Substitutions in an antibody against an ASCH domain protein

Our target was an ASCH domain-containing protein from a marine sediment metagenome, and our binder was an antibody Fv.

Target sequence: MKALSLTQPMAWAIFNGKDIENRTWSTSFRGRIYIHASKGFNGDHYCEIVDVLGIVPPKRENTIHGALIGEVDIIDCVANHGSLWFTGPWGFVLANPMAFTTPIPCRGMLKFFTPKPIDTTDY

Starting design: VH: EVQLVESGGGLVQPGGSLRLSCATSGFTSDLYLVSWVRQPPGKALEWLGFILIYKNVDTTEYSASVKGRFSISRDNSQSILYLQMNTLRAEDSATYYCARYNSLEYGTSYWGQGTSVTVSS VL: DIVMTQSPSSLAVSAGEKVTMSCKSSQSLFYYNYNRYYLAWYQQKPGQSPKLLIYWASIRASGVPDRFTGSGSGTDFTLTINGVQAEDLAVYYCKQSAYGDTFGGGTKLELK

Predicted complex (target, then binder):
Amino acid sequence: MKALSLTQPMAWAIFNGKDIENRTWSTSFRGRIYIHASKGFNGDHYCEIVDVLGIVPPKRENTIHGALIGEVDIIDCVANHGSLWFTGPWGFVLANPMAFTTPIPCRGMLKFFTPKPIDTTDY
Amino acid sequence: EVQLVESGGGLVQPGGSLRLSCATSGFTSDLYLVSWVRQPPGKALEWLGFILIYKNVDTTEYSASVKGRFSISRDNSQSILYLQMNTLRAEDSATYYCARYNSLEYGTSYWGQGTSVTVSS
Amino acid sequence: DIVMTQSPSSLAVSAGEKVTMSCKSSQSLFYYNYNRYYLAWYQQKPGQSPKLLIYWASIRASGVPDRFTGSGSGTDFTLTINGVQAEDLAVYYCKQSAYGDTFGGGTKLELK
Repeated sequence: MKALSLTQPMAWAIFNGKDIENRTWSTSFRGRIYIHASKGFNGDHYCEIVDVLGIVPPKRENTIHGALIGEVDIIDCVANHGSLWFTGPWGFVLANPMAFTTPIPCRGMLKFFTPKPIDTTDY
Repeated sequence: EVQLVESGGGLVQPGGSLRLSCATSGFTSDLYLVSWVRQPPGKALEWLGFILIYKNVDTTEYSASVKGRFSISRDNSQSILYLQMNTLRAEDSATYYCARYNSLEYGTSYWGQGTSVTVSS
Repeated sequence: DIVMTQSPSSLAVSAGEKVTMSCKSSQSLFYYNYNRYYLAWYQQKPGQSPKLLIYWASIRASGVPDRFTGSGSGTDFTLTINGVQAEDLAVYYCKQSAYGDTFGGGTKLELK
């Protein structure tokens, strides 16, 4: 199963209402993916998340980094969408997010990637 | 008109403490993301940390270089922000700026004029 | 920790010339959203506070003249001034915001 990396706190947002992931590239892939929280952190994302959700994300120290943190379906890839999360040019439409109880440590890569072998007991 | 005005800079001995103020005006949002940035004389800018204020919630983050020594806070009116600097060292001598994020430009567009801090015996 | 390296440290040009300066990061500035290399450029004129010029590597901030152009991707970013003017005398800083916030060392632009 492939994974997609995001920086925090946007990786947290996937499991708290973010239904579009924007990328500069399109995909024909549809199906289940892991969400990888990279080691990156962008404080400006707090403003973007609060503007859309009205909820302040967790402090940096309380977010997960360098790990697979859950799963989500990619159900579409669109060039336009009405979601407040859509900025384009390509939006991956997300559904059925499921956060892991126990994150799975993993190195991130660009685009879709196959994570190194993981312990499936963390599902 | 959006304005930020720093104050409280001055001369302080090593190991001492100083509190800087950042007076804010001209903002109509109840969402604030304000950073503190310093610049030693003739040297580059250095980001120190931020405070995010949304309604009654304050979230702070700090650079590794000042974490544990500096803290960012605000008054109850959200019109004045503070940088508390403890255990000061000579390398903390700089001009200190407060600067506010502008979500329309996805960047730090509003800057104060700076206040000077000198740490010396 | 991420290191931001700017080059050259200084340069001198005549008014009307094209100027190019480099900013390199020690790690890729991943973009997980549309066109978002979390890289900004700031201008600081003598005795003044910094001013935001470019955000997301290539988008000009409000009121910034067309002669300023940002470009680049991954780890390598460039600020170009097409037709330098006298008021462009400043130090230019890049800043990344993908891994906390880190400024580069600056490039000082002088006019001959």

Numbering runs sequentially along each chain. The site centred on the target's G43–D51 helix and the preceding K39–N42 loop, extending to V56, K59 and R60 and to a patch around T7 and R23. The heavy chain lay along the helix, while the light chain covered the loop and the patch. Every structure and effect on binding here was a computer's judgement of a modelled interface, never a measurement.

1. The first mutant combined heavy-chain L31Y and Y101F, and was predicted to be severely damaging. L31 had rested against target C47 and V50, and Y101 against D44 and C47. No reliable complex emerged, so we could not tell whether added bulk or the missing hydroxyl mattered more.

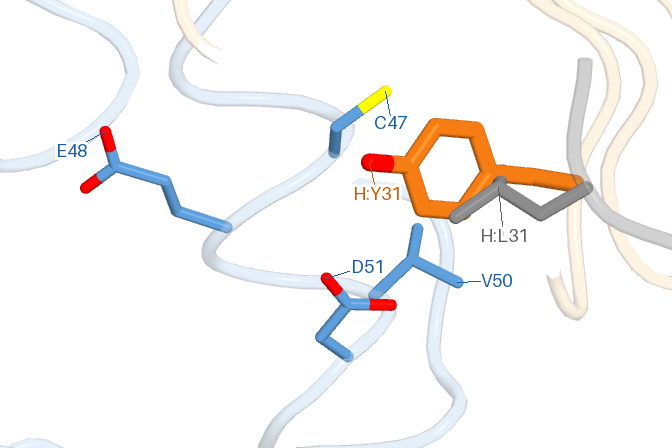
Heavy-chain L31Y overlaid on the earlier pose near target C47, V50 and D51, with the old side chain gray, the new orange and the target blue. Only one of the repeated predictions is pictured each time, with dashes for its possible hydrogen bonds; the text follows the consensus of the predictions, so the two can differ.

2. Heavy-chain F50G with Y54N was predicted to be highly damaging too. F50 had covered target F41, G43 and Y46, while Y54 covered V50, G54 and V56. The mutant's placement was uncertain, plausibly because removing both rings stripped away much of the hydrophobic contact.

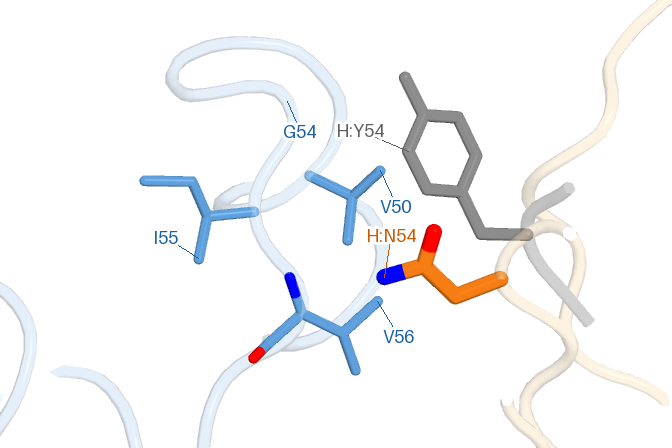
Heavy-chain Y54N overlaid on the earlier pose near target V50, G54 and V56.

3. Heavy-chain L52F and S103K together were predicted to be advantageous. Leucine had reached only target Y46, whereas phenylalanine also met C47, V50 and V56. Serine had grazed target D51, and lysine formed a salt bridge with it. Either gain could have outweighed heavy-chain E61 losing touch with target F41. This became the best design so far.

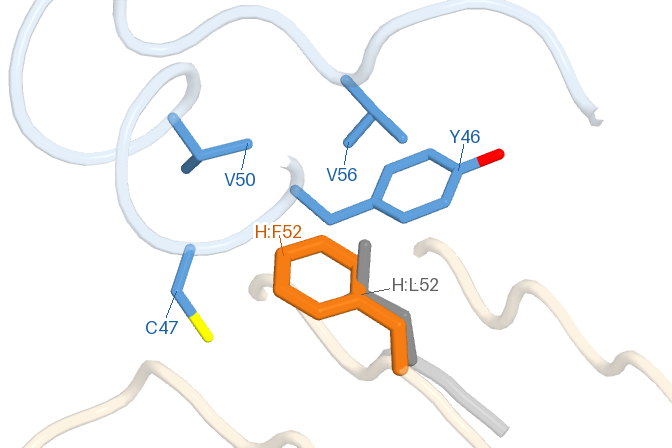
Heavy-chain L52F beside target Y46, C47, V50 and V56.

4. For heavy-chain F52I with light-chain N35S, the prediction was strongly damaging, and no dependable pose remained. N35 had only brushed target R23 and T24, so the likelier cause was trading the broad F52 ring for a smaller, branched side chain, though neither substitution was tested alone.

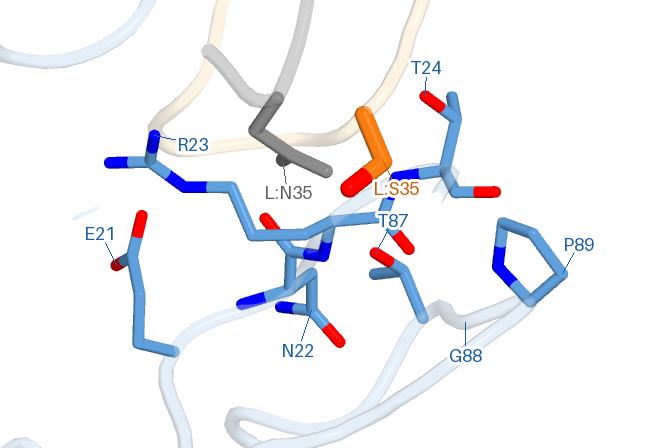
Light-chain N35S near target R23 and T24.

5. Light-chain A98G was predicted to be tolerated. Both residues hydrogen-bonded to target F41 backbone to backbone, which needs no side chain. With nothing gained, alanine stayed.

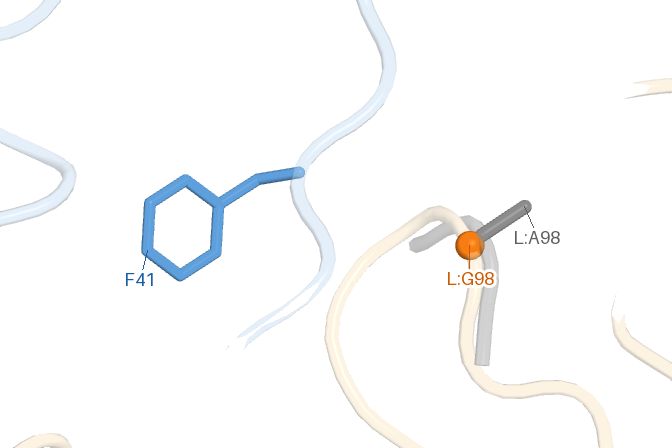
Light-chain A98G beside target F41.

6. Alone, heavy-chain Y101F was predicted to be damaging. Tyrosine had lain against target D44 and C47, but phenylalanine scarcely reached D44. Light-chain Y34 gained contact with target H45, while the heavy-chain K103 salt bridge and light-chain F30's contact with target L110 disappeared. The hydroxyl apparently helped seat the antibody on this acidic helix.

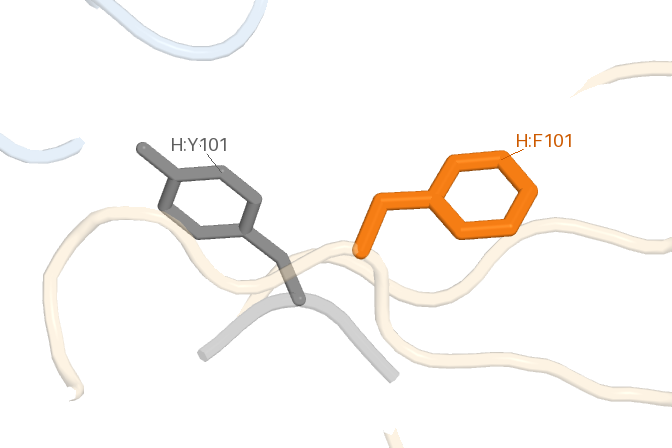
Heavy-chain Y101F, with the old binder overlaid on the new pose and no target residue close enough to draw.

7. Pairing heavy-chain L33D with Y101L was predicted to be very damaging. Both original residues had touched target D44 and C47, and the mutant could not be placed reliably. Putting a carboxylate near D44 and removing the ring could each have contributed.

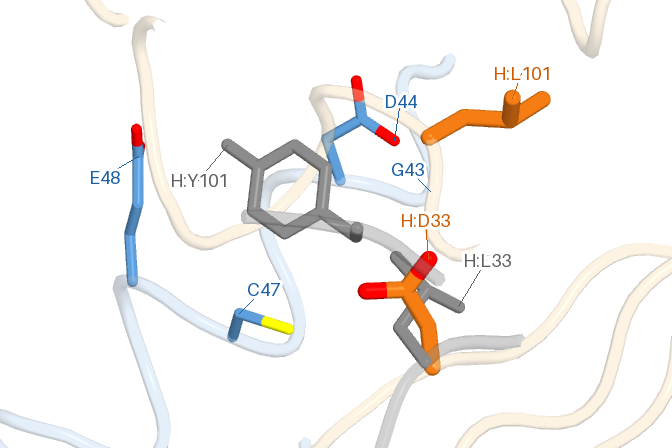
Heavy-chain L33D and Y101L overlaid on the earlier pose near target D44 and C47.

8. Heavy-chain Y54L with light-chain Y38L was likewise predicted to be severely damaging, leaving no trustworthy complex. Y54 had covered target V50, G54 and V56, and Y38 had touched N42 and hydrogen-bonded to H45. Leucine offers neither a flat ring nor a polar tip, and either loss might have mattered.

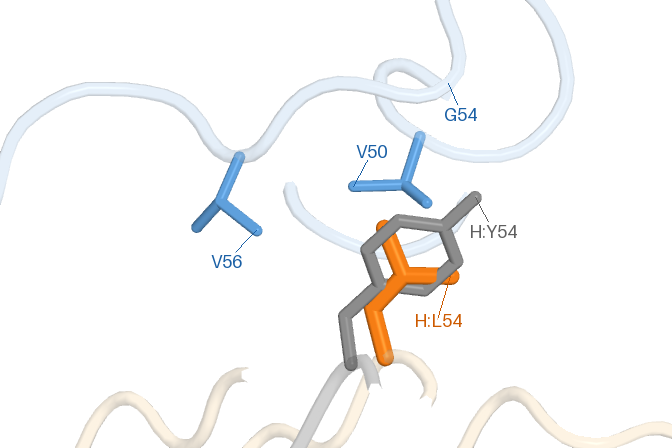
Heavy-chain Y54L near target V50, G54 and V56.

9. Heavy-chain V57I plus light-chain Y32S came out as advantageous in the prediction. Isoleucine kept valine's contact with target V56, while serine gave up tyrosine's contact with S38 and just skimmed R23. Elsewhere, heavy-chain L31 reached target D51 and heavy-chain Y101 gained a hydrogen bond to target E48, suggesting a better seating on the helix. Both substitutions entered the best design so far.

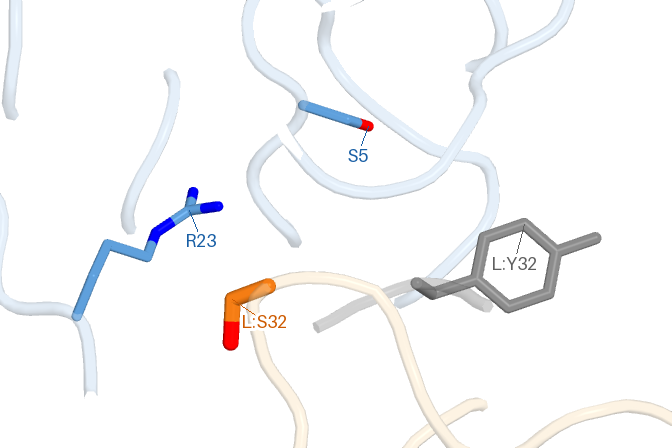
Light-chain Y32S near target S5 and R23, with the old binder overlaid on the new pose.

10. Light-chain Y31H and N35Y were predicted to be tolerated. Where contact had been faint, histidine hydrogen-bonded to target T7 and touched S38, and tyrosine leaned on R23 and T24. Light-chain S97 gained a hydrogen bond to target N42, but light-chain R36 lost one to target G88. The extra contacts brought no net benefit, and neither substitution was kept.

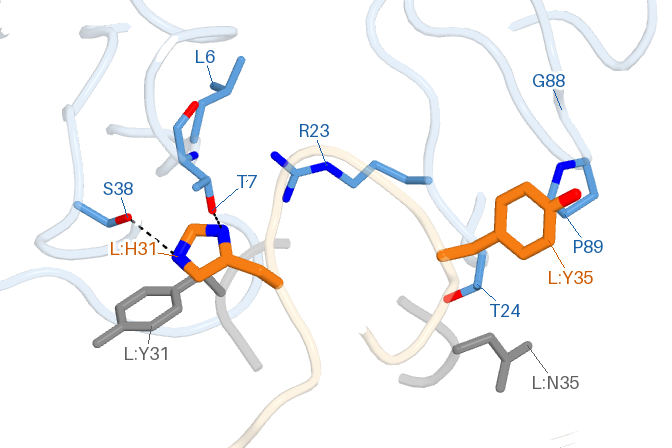
Light-chain Y31H and N35Y near target T7, R23, T24 and S38.

11. Heavy-chain L31R with light-chain Y38N was also predicted to be tolerated. Like leucine, arginine touched target V50, adding a hydrogen bond to its backbone and a salt bridge to D51. Asparagine, however, abandoned tyrosine's contacts with target T7 and H45 and hardly reached N42, and heavy-chain L33 left target C47. Gains and losses may have cancelled, and the pair was dropped.

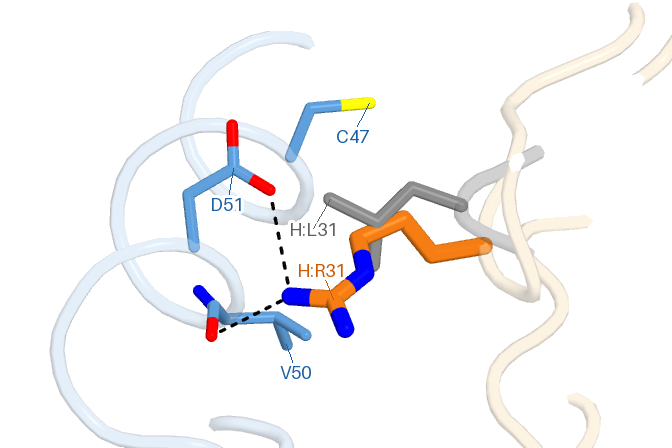
Heavy-chain L31R beside target C47, V50 and D51.

12. Light-chain Y38E was predicted to be advantageous. Tyrosine had rested against target T7 and H45, whereas glutamate hydrogen-bonded to both N42 and H45. Light-chain S97 also bonded to N42, although light-chain R36 lost its bond to target G88. A hydrogen-bond acceptor with more reach than asparagine seemed to suit this polar spot, and the mutant became the best design so far.

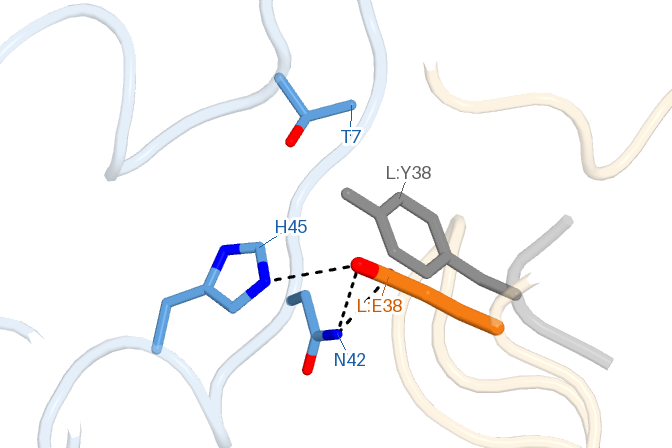
Light-chain Y38E beside target T7, N42 and H45.

13. Heavy-chain Y101F with light-chain D101Y was predicted to be strongly damaging. The new light-chain tyrosine replaced a like-charge encounter with target D44 by hydrogen bonds, although light-chain E38 now sat near that charge. Phenylalanine lost the contacts with target C47 and E48, and heavy-chain L33 and Y54 also shed contacts. Y101F had hurt before, so it probably contributed here.

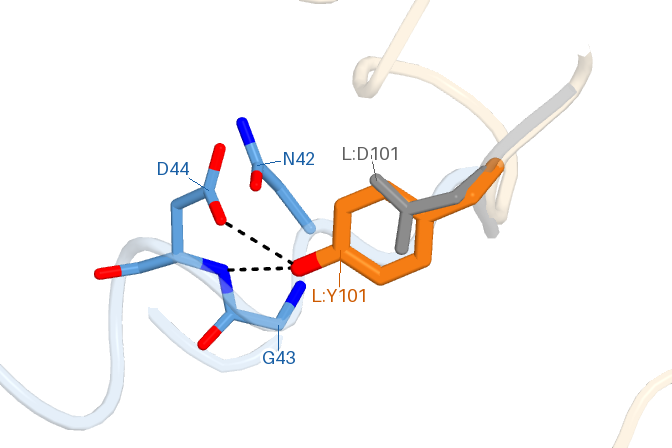
Light-chain D101Y beside target N42, G43 and D44.

14. Light-chain Y99D was predicted to be tolerated. Tyrosine had touched target K39 and G40, while aspartate kept G40 and formed a salt bridge with R60. Heavy-chain F50 lost contact with target F41, making this an apparently even trade, and tyrosine stayed.

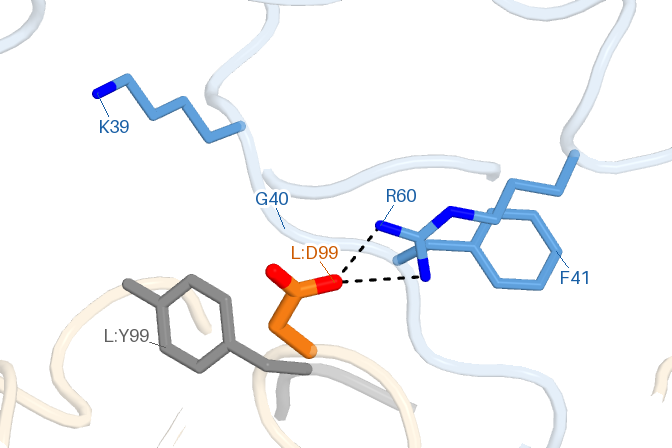
Light-chain Y99D near target K39, G40 and R60.

15. Combining heavy-chain T108W with light-chain Y99D was predicted to be damaging. Aspartate behaved as it had alone, which pointed to the tryptophan. Threonine had made no consistent target contact and tryptophan only grazed D44, so the contacts left the penalty unexplained.

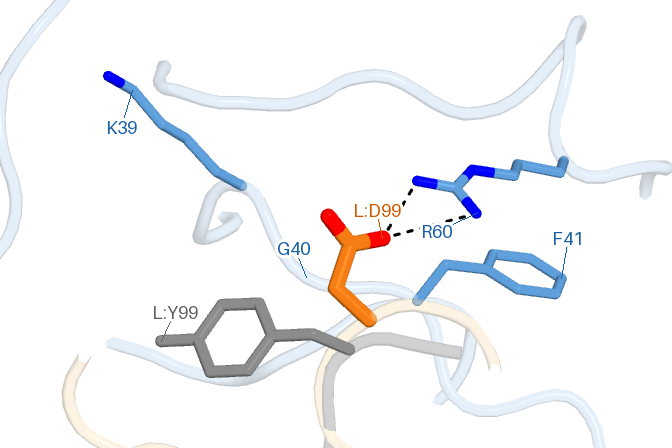
Light-chain Y99D, in the mutant carrying heavy-chain T108W, near target G40 and R60.

16. Light-chain A98G and Y99D together were predicted to be tolerated, as each had been separately. The backbone bond to target F41 survived, and the R60 salt bridge again came with heavy-chain F50 leaving F41. Light-chain D101 no longer sat close to target D44, but this brought no advance either.

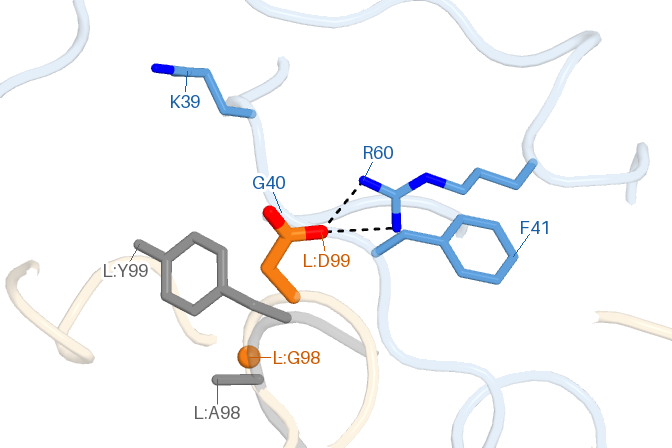
Light-chain A98G and Y99D near target G40, F41 and R60.

17. For light-chain Y34R with G100D, the prediction was damaging. Arginine formed a salt bridge with target E48 and touched T87, while aspartate kept glycine's backbone bond to F41 and paired with R60. Light-chain D101 also moved clear of target D44. However, tyrosine's contacts with target M10 and H45 vanished, as did light-chain F30's with target L110. Exposed salt bridges perhaps could not repay that lost packing.

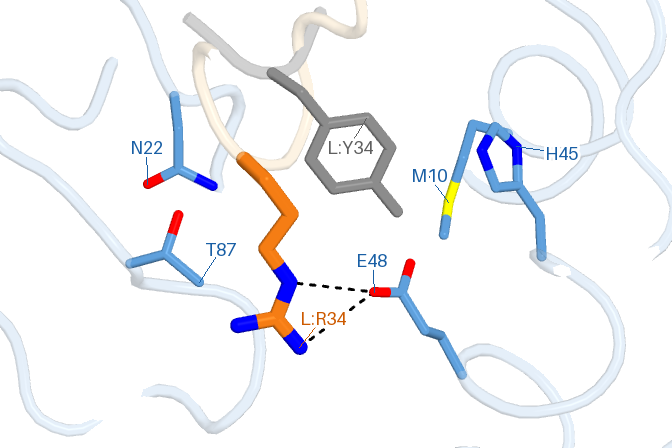
Light-chain Y34R near target M10, H45, E48 and T87.

The best design overall was therefore mutant 12, carrying heavy-chain L52F, V57I and S103K and light-chain Y32S and Y38E. It was predicted to bind far better than the start, with a confidently modelled interface.

Final design: VH: EVQLVESGGGLVQPGGSLRLSCATSGFTSDLYLVSWVRQPPGKALEWLGFIFIYKNIDTTEYSASVKGRFSISRDNSQSILYLQMNTLRAEDSATYYCARYNKLEYGTSYWGQGTSVTVSS VL: DIVMTQSPSSLAVSAGEKVTMSCKSSQSLFYSNYNRYELAWYQQKPGQSPKLLIYWASIRASGVPDRFTGSGSGTDFTLTINGVQAEDLAVYYCKQSAYGDTFGGGTKLELK

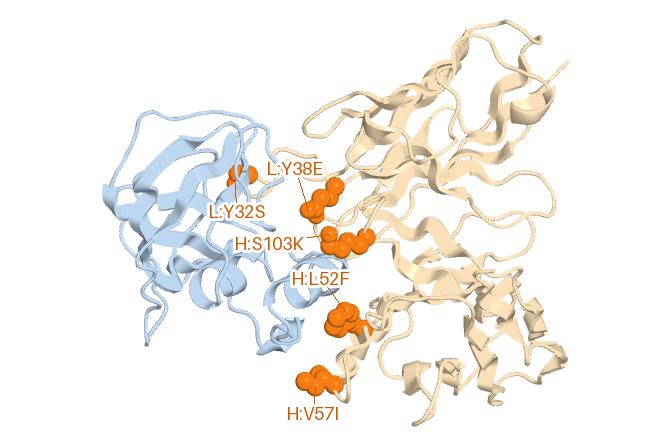
The final complex, with the target pale blue, the binder pale orange and side chains differing from the start as orange spheres.

So what did this target want? The predictions favored aromatic rings at heavy-chain 50, 52 and 54 over the target's F41, Y46, V50 and V56, flanked by aliphatic residues at 33 and 57. Along the acidic helix, they favored tyrosine at heavy-chain 101, hydroxyl included, and lysine at 103 facing D51. On the light chain, they favored glutamate at 38 for target N42 and H45, and backbone hydrogen bonds from 97, 98 and 100 to F41 and N42, with tyrosine retained at 34 and serine at 32. Many of these preferences rested on paired substitutions, so individual credit remained uncertain.

The predictions argued against shrinking the heavy-chain rings, placing an acid at heavy-chain 33 or tryptophan at 108, and giving up packing merely to add a salt bridge.